# A helical minibinder against PaaJ, one mutation at a time

The starting design was a 93-residue minibinder that laid its third and fourth helices across strands and loops of the bacterial phenylacetate-CoA oxygenase subunit PaaJ. All structures and binding effects described here were computed rather than measured.

Target sequence: MTAFAVAARVQDPELPWLTLADLGILREVEELADRVVVTITPTYSGCPAMGAIRDDLTGALRAAGYGRVEVRTVLTPAWTTDWITPAGREKLTAAGIAPPGPAPRRAAGPVPLTLFAVRPPVPCPRCGAPDSEQIAAFSATACRELRRCPACREPFEHVKEI

Starting binder sequence: GRERRQRMIERMRRESPELGDEMERMDREFEEIADELERGGDKAEAKRRFDAAMRDYDRVFNEYAAGKPAAVRILMPAIAMYHANRFYRLERR

The predicted pose of the binder on its target:
Amino acid sequence: MTAFAVAARVQDPELPWLTLADLGILREVEELADRVVVTITPTYSGCPAMGAIRDDLTGALRAAGYGRVEVRTVLTPAWTTDWITPAGREKLTAAGIAPPGPAPRRAAGPVPLTLFAVRPPVPCPRCGAPDSEQIAAFSATACRELRRCPACREPFEHVKEI
Amino acid sequence: GRERRQRMIERMRRESPELGDEMERMDREFEEIADELERGGDKAEAKRRFDAAMRDYDRVFNEYAAGKPAAVRILMPAIAMYHANRFYRLERR
Repeated sequence: MTAFAVAARVQDPELPWLTLADLGILREVEELADRVVVTITPTYSGCPAMGAIRDDLTGALRAAGYGRVEVRTVLTPAWTTDWITPAGREKLTAAGIAPPGPAPRRAAGPVPLTLFAVRPPVPCPRCGAPDSEQIAAFSATACRELRRCPACREPFEHVKEI
Repeated sequence: GRERRQRMIERMRRESPELGDEMERMDREFEEIADELERGGDKAEAKRRFDAAMRDYDRVFNEYAAGKPAAVRILMPAIAMYHANRFYRLERR
């Protein structure tokens, strides 16, 4: 199994049914003559899980026979929810969590107030109703919100776009 | 039900007495809102109270839960989703 295939299977410590590849945290894996270099990015600044992720990557690659492992954390380009893969989005939906839509485009220059008024709808992951209502800005993390489906009346979590 | 939610609140209290106290208070407030609506109370008033309780939920998360382990943080939305489900079913009758 390649070093990339090993690294790609490592689970996210906060969402263990999702892998680092599913979330787009794993940026690059280089197999060099004397080591493996793995490049990862945090999903938000100050993410406390990065230490656990580094340890899990090192352990998995060593167990697969890669003797020397170097894990690099990069902050640029910044992680975006656009990097969550189709497989990751399917796993989120299967868990009843609405996956993110397209991340907001970063404008060069001042951000007009109307940009905040135009929000894409968030479909219900259970019944597919085309939109929903926010009921809380925070769920299990600051990166997720709680919403309610008006059709099936079920509350659900949504991964907020960034 | 209530017994399960109380066990969740006690788990939260073991990590932070303040978080546990706030969650117990909110659990009671949500229950009171739903009970009044079930007895035929004013829907507009119940919605107003529910929305205010959900804003208070956001404050409690930010102040007491955000830095806690994931196993504890996940208990807050489990309780909130229970109350939201009950409220919206009663509101639409």

On helix 3, binder residues M54, Y57, D58 and F61 followed the target from I135 to T141, where a strand runs into a loop. D58 hydrogen-bonded to the backbone of target A137 and F138, and binder K47 formed a salt bridge with target E133.

On helix 4, binder R73 paired with target E14, while binder P77, M81, A84 and N85 covered a surface running from target S139 and A140 to L146 and P155. Farther along, binder Y88, R89 and R92 met target R148, E154 and R153, respectively. Each variant carried one binder mutation and was compared with the running best, initially this design.

## Y to N at position 88

As I read the prediction, Y to N at position 88 was a loss for binding. The helix 4 tyrosine had rested against target R148. Asparagine may be too short to replace that ring, but the variant could not be placed reliably on the target, so its contacts were uncertain.

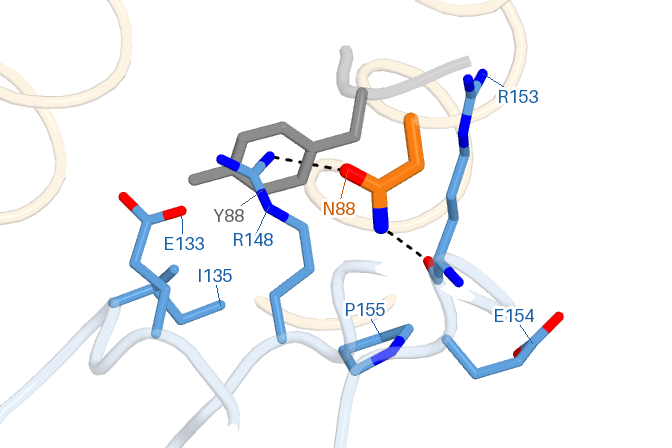
Y to N at position 88, with the old side chain gray, the new one orange, and target E133, I135, R148, R153, E154 and P155 blue. These views use one predicted model apiece and draw its polar contacts as dashes; only those that persist from model to model count as bonds in the text.

## M to V at position 81

With M to V at position 81, binding was predicted to weaken. Methionine had reached from helix 4 to target L146 and P155. The shorter, branched valine might fall short of this nonpolar patch, although no dependable model of the complex emerged to support that idea.

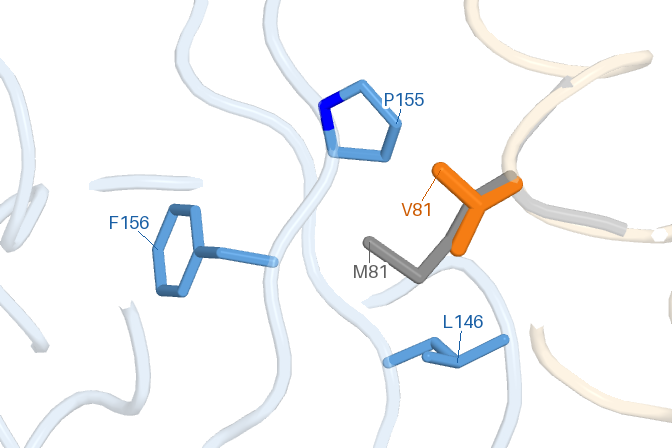
M to V at position 81, overlaid on the earlier design's pose, with target L146, P155 and F156.

## N to R at position 85

With N to R at position 85, the predicted grip was tighter than before. This helix 4 site kept its contact with target P155 but lost a hydrogen bond to E154. The binder also shifted: its Y57 moved onto target F138, and its N62 bonded to the backbone of target S139. Either the new seating or a positive charge near E154 may have helped. This variant became the running best.

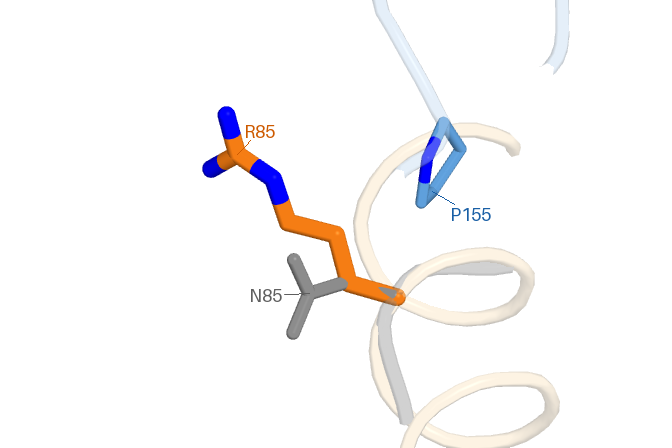
N to R at position 85 beside target P155, with the old binder overlaid on the new pose.

## F to R at position 61

By the calculation, F to R at position 61 was a large loss for binding. Like the phenylalanine on helix 3, arginine lay against target F138 and T141, and it added hydrogen bonds to the backbone of S139 and A140. Those bonds probably could not repay the cost of replacing a nonpolar ring with a charged group that prefers water.

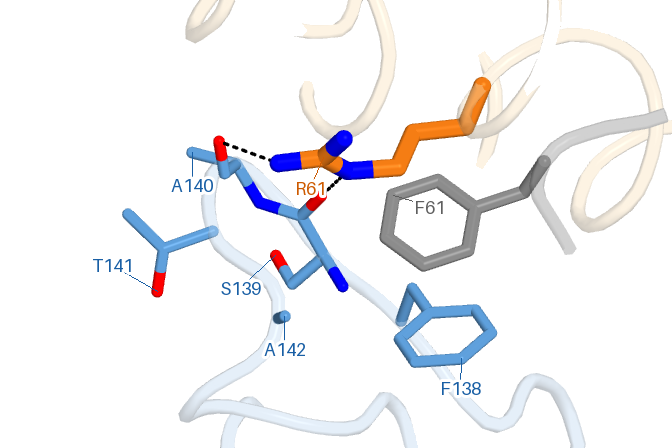
F to R at position 61, with target F138 through A142.

## N to P at position 62

Introducing N to P at position 62 was predicted to weaken binding greatly. Asparagine had hydrogen-bonded to the backbone of target S139 and A140, whereas proline only leaned on F138. Proline also lacks the backbone hydrogen that a helix uses to hold its shape, so it may have distorted helix 3.

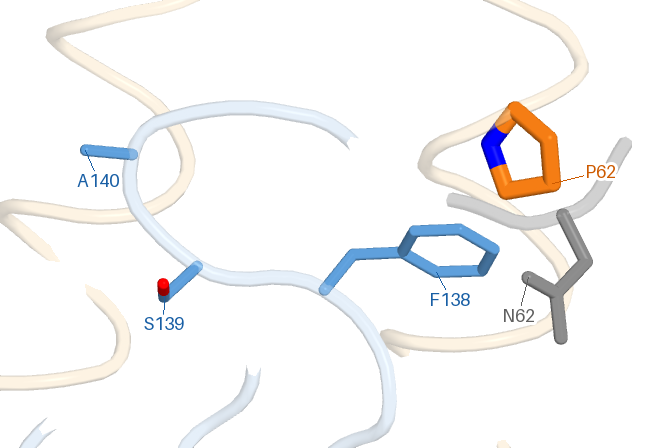
N to P at position 62, with target F138, S139 and A140.

## N to S at position 62

The variant with N to S at position 62 had a tighter modelled grip. Serine gave up the same hydrogen bonds and only grazed target F138, suggesting that their loss alone had not been proline's problem. Binder K47 regained target E133, and binder Y57 returned to target A136 and L146. A small side chain may have let helix 3 settle more comfortably. The running best now carried R85 and S62.

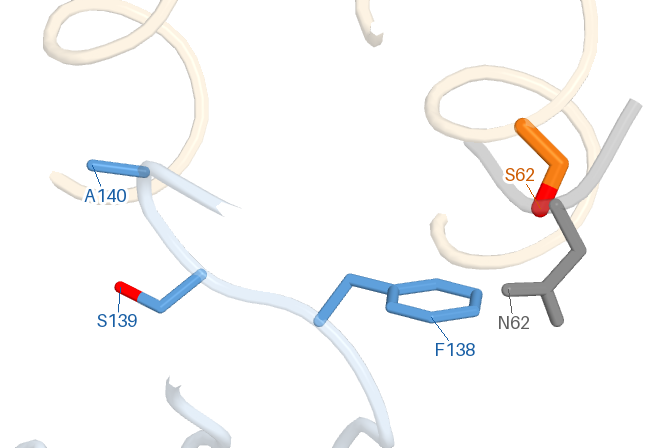
N to S at position 62, with target F138, S139 and A140.

## M to L at position 54

I read M to L at position 54 as a predicted loss for binding. Leucine kept target I135 and added A136, but the binder's K47 salt bridge disappeared and its Y57 moved to target F138. Flexible methionine may fit this strand better. Similar rearrangements had accompanied the gain at position 85, however, so they did not explain the loss by themselves.

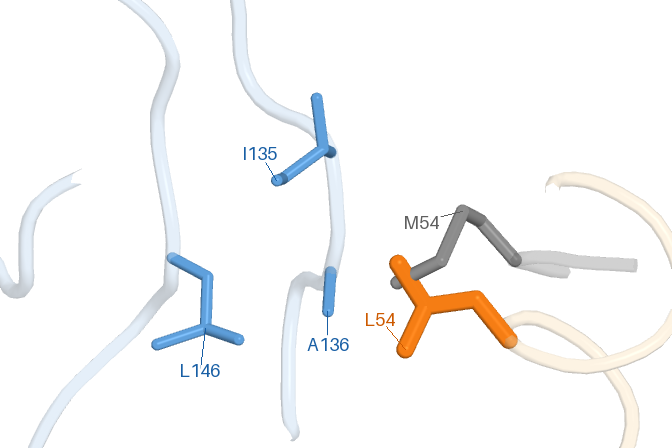
M to L at position 54, with target I135, A136 and L146.

## P to F at position 77

With P to F at position 77, binding was expected to weaken. The helix 4 proline had nestled against target S139 and A140, while phenylalanine reached F138 and R144 instead. The larger ring apparently sacrificed a close fit against the loop.

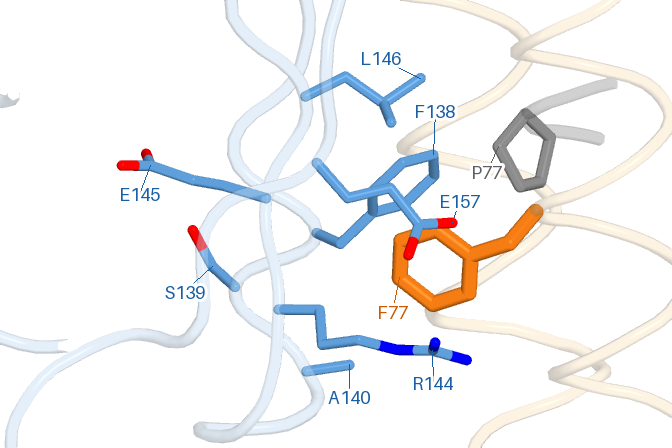
P to F at position 77, with target F138 through A140, R144 through L146, and E157.

## Y to I at position 88

After Y to I at position 88, the computed grip was far looser. Isoleucine still touched target R148 and added R153, so the contacts alone did not explain the drop. A flat aromatic ring can stack against arginine's charged end, which a branched aliphatic side chain probably could not imitate.

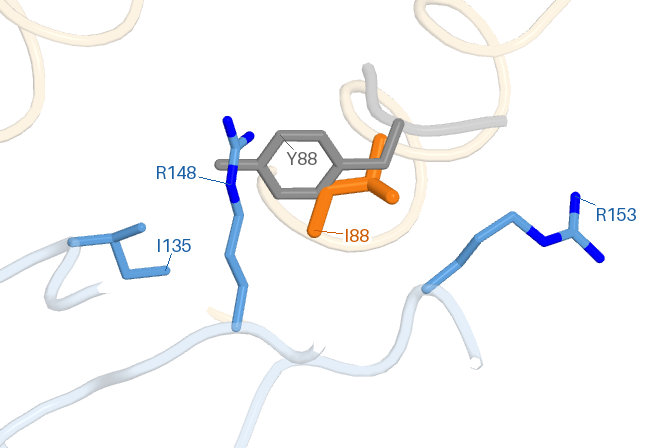
Y to I at position 88, with target I135, R148 and R153.

## I to R at position 74

In the model, I to R at position 74 was a gain for binding. Isoleucine on helix 4 had only brushed target A140, and arginine made similarly faint contact with P13, E14 and A140. No salt bridge appeared, but a positive charge near target E14, or a more water-friendly interface edge, may have helped. R74 joined R85 and S62 in the running best.

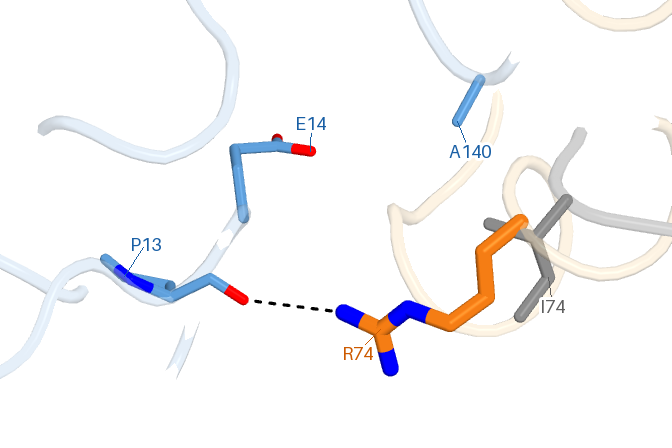
I to R at position 74, with target P13, E14 and A140.

## F to D at position 61

Putting F to D at position 61 into the binder was predicted to weaken binding sharply. Aspartate stayed against target F138 and T141 and hydrogen-bonded to the latter, but it lost A140 and the binder shifted. As with arginine, a polar bond seemed a poor exchange for the ring's nonpolar surface.

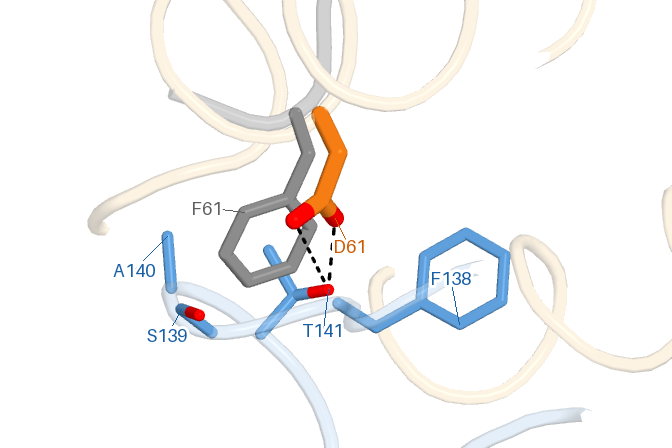
F to D at position 61 beside target F138 through T141, with the old binder overlaid on the new pose.

## Q to R at position 6

With Q to R at position 6, the predicted grip was about as tight as before. This site lay on helix 1, where neither side chain made lasting contact with the target. The mutation was not carried forward.

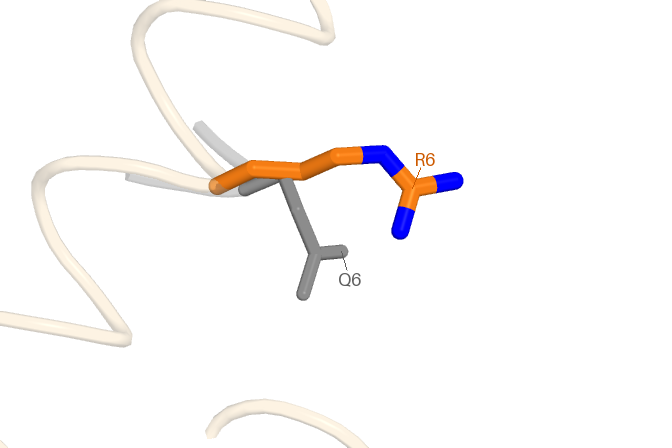
Q to R at position 6, with no target residue near enough to be drawn.

## A to E at position 80

Going by the prediction, A to E at position 80 was a loss for binding. Alanine on helix 4 had scarcely reached target L146. Glutamate pressed against it, and neighbouring binder M81 lost contact with target F156. The added bulk and charge probably sat poorly on this nonpolar patch.

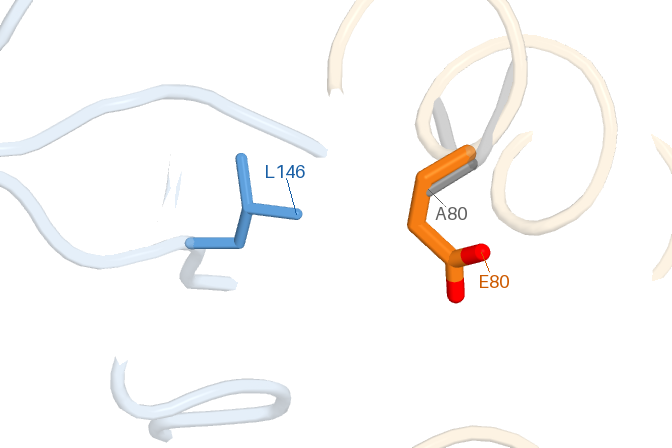
A to E at position 80, with target L146.

## Y to F at position 88

Once Y to F at position 88 was introduced, computed binding weakened greatly. The ring still met target R148 and also touched I135. Elsewhere, binder Y57 left target A136 and L146, and binder R73 traded its hydrogen bond to target A140 for one to Y44. Only a hydroxyl had been removed, so an aromatic ring alone seemed insufficient, although no specific bond accounted for that hydroxyl's value.

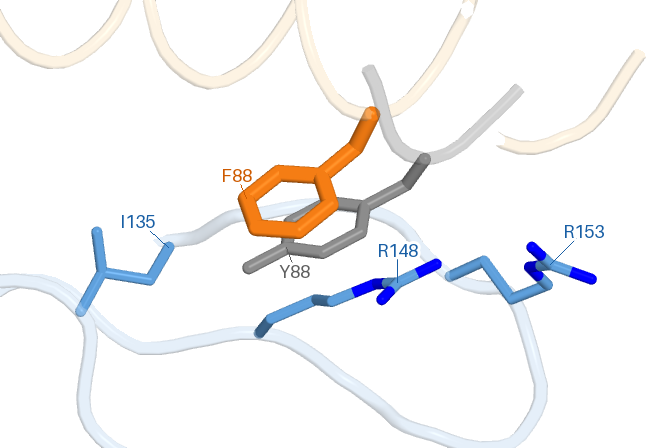
Y to F at position 88, with target I135, R148 and R153.

## F to K at position 61

The variant with F to K at position 61 had a far looser predicted grip. Lysine lay along target F138, S139 and A140 and bonded to the S139 backbone, but lost T141. Charges of both signs had now fared badly here, pointing to a need for nonpolar packing.

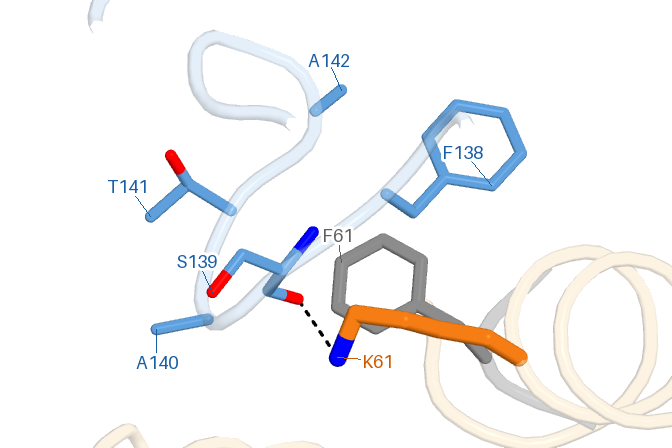
F to K at position 61, with target F138 through A142.

## R to Y at position 73

As I read the model, R to Y at position 73 was a large loss for binding. Arginine had tied helix 4 to target E14 through a salt bridge and to the A140 backbone through a hydrogen bond. Tyrosine rested on target A140 and T141 but made neither link, which probably explained the drop.

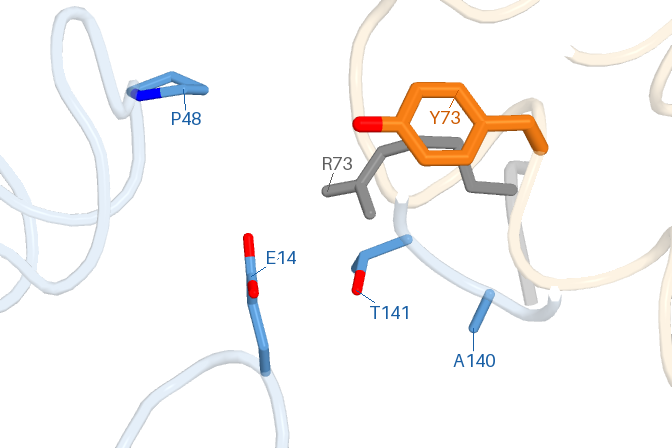
R to Y at position 73, with target E14, P48, A140 and T141.

## P to I at position 77

Introducing P to I at position 77 was expected to weaken binding. Isoleucine left target S139 and A140 for F138, R144 and E157, and binder Y57 and D58 both lost target A136. As with phenylalanine, extra nonpolar bulk seemed no substitute for proline's compact fit.

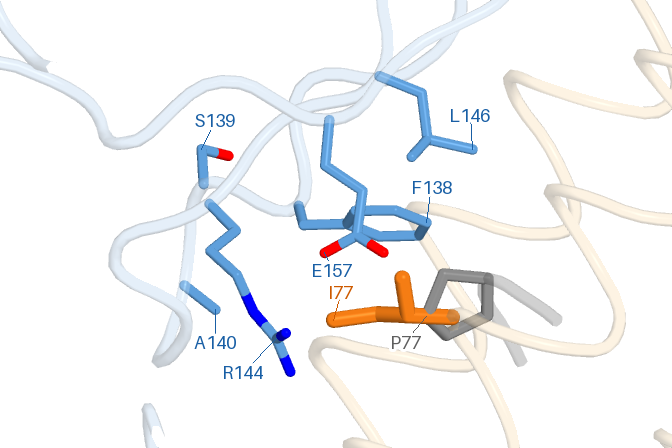
P to I at position 77, with target F138 through A140, R144, L146 and E157.

## P to R at position 77

With P to R at position 77, the modelled grip was far looser. Arginine formed salt bridges with target E14 and E157, but it also approached the positive R144 and gave up the packing on S139 and A140. Repulsion and poor fit together may have outweighed the new charge pairs.

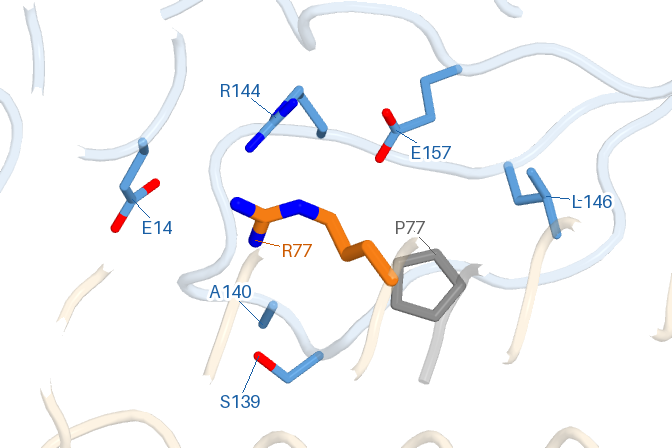
P to R at position 77, with target E14, S139, A140, R144, L146 and E157.

## The final design

The overall best combined N to R at position 85, N to S at position 62 and I to R at position 74. It was predicted to bind far better than the start, with a confidently modelled interface. In that model, binder R85 rested on target P155 and formed a salt bridge with E154, despite lying near the positive target R126.

Final binder sequence: GRERRQRMIERMRRESPELGDEMERMDREFEEIADELERGGDKAEAKRRFDAAMRDYDRVFSEYAAGKPAAVRRLMPAIAMYHARRFYRLERR

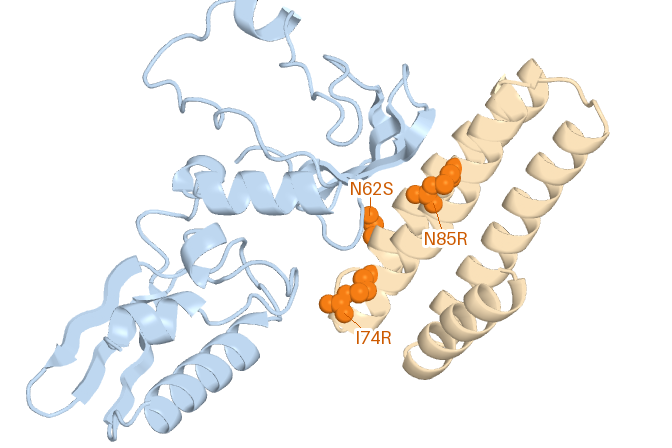
The whole final complex, with the target pale blue, the binder pale orange, and side chains that differ from the start as orange spheres.

## What this target wants from a binder

Along target I135 to T141, the predictions favored a helix with flexible methionine at binder position 54, a nonpolar ring at 61 and a small serine at 62. Binder Y57 and D58 also lined this stretch, with D58 holding the target backbone, although neither was varied.

On helix 4, they favored arginine at 73 to link target E14 and A140, compact proline at 77 against the loop, and alanine at 80 with methionine at 81 by the nonpolar patch around target L146. Tyrosine was preferred at 88 against target R148, even over phenylalanine. Arginine suited binder positions 74 and 85, near the acidic target residues E14 and E154.

The predictions argued against charge at binder position 61, proline at 62, larger residues at 77, glutamate at 80, and giving up R73 or Y88. They generally favored preserving the existing fit over adding a hydrogen bond or salt bridge at its expense.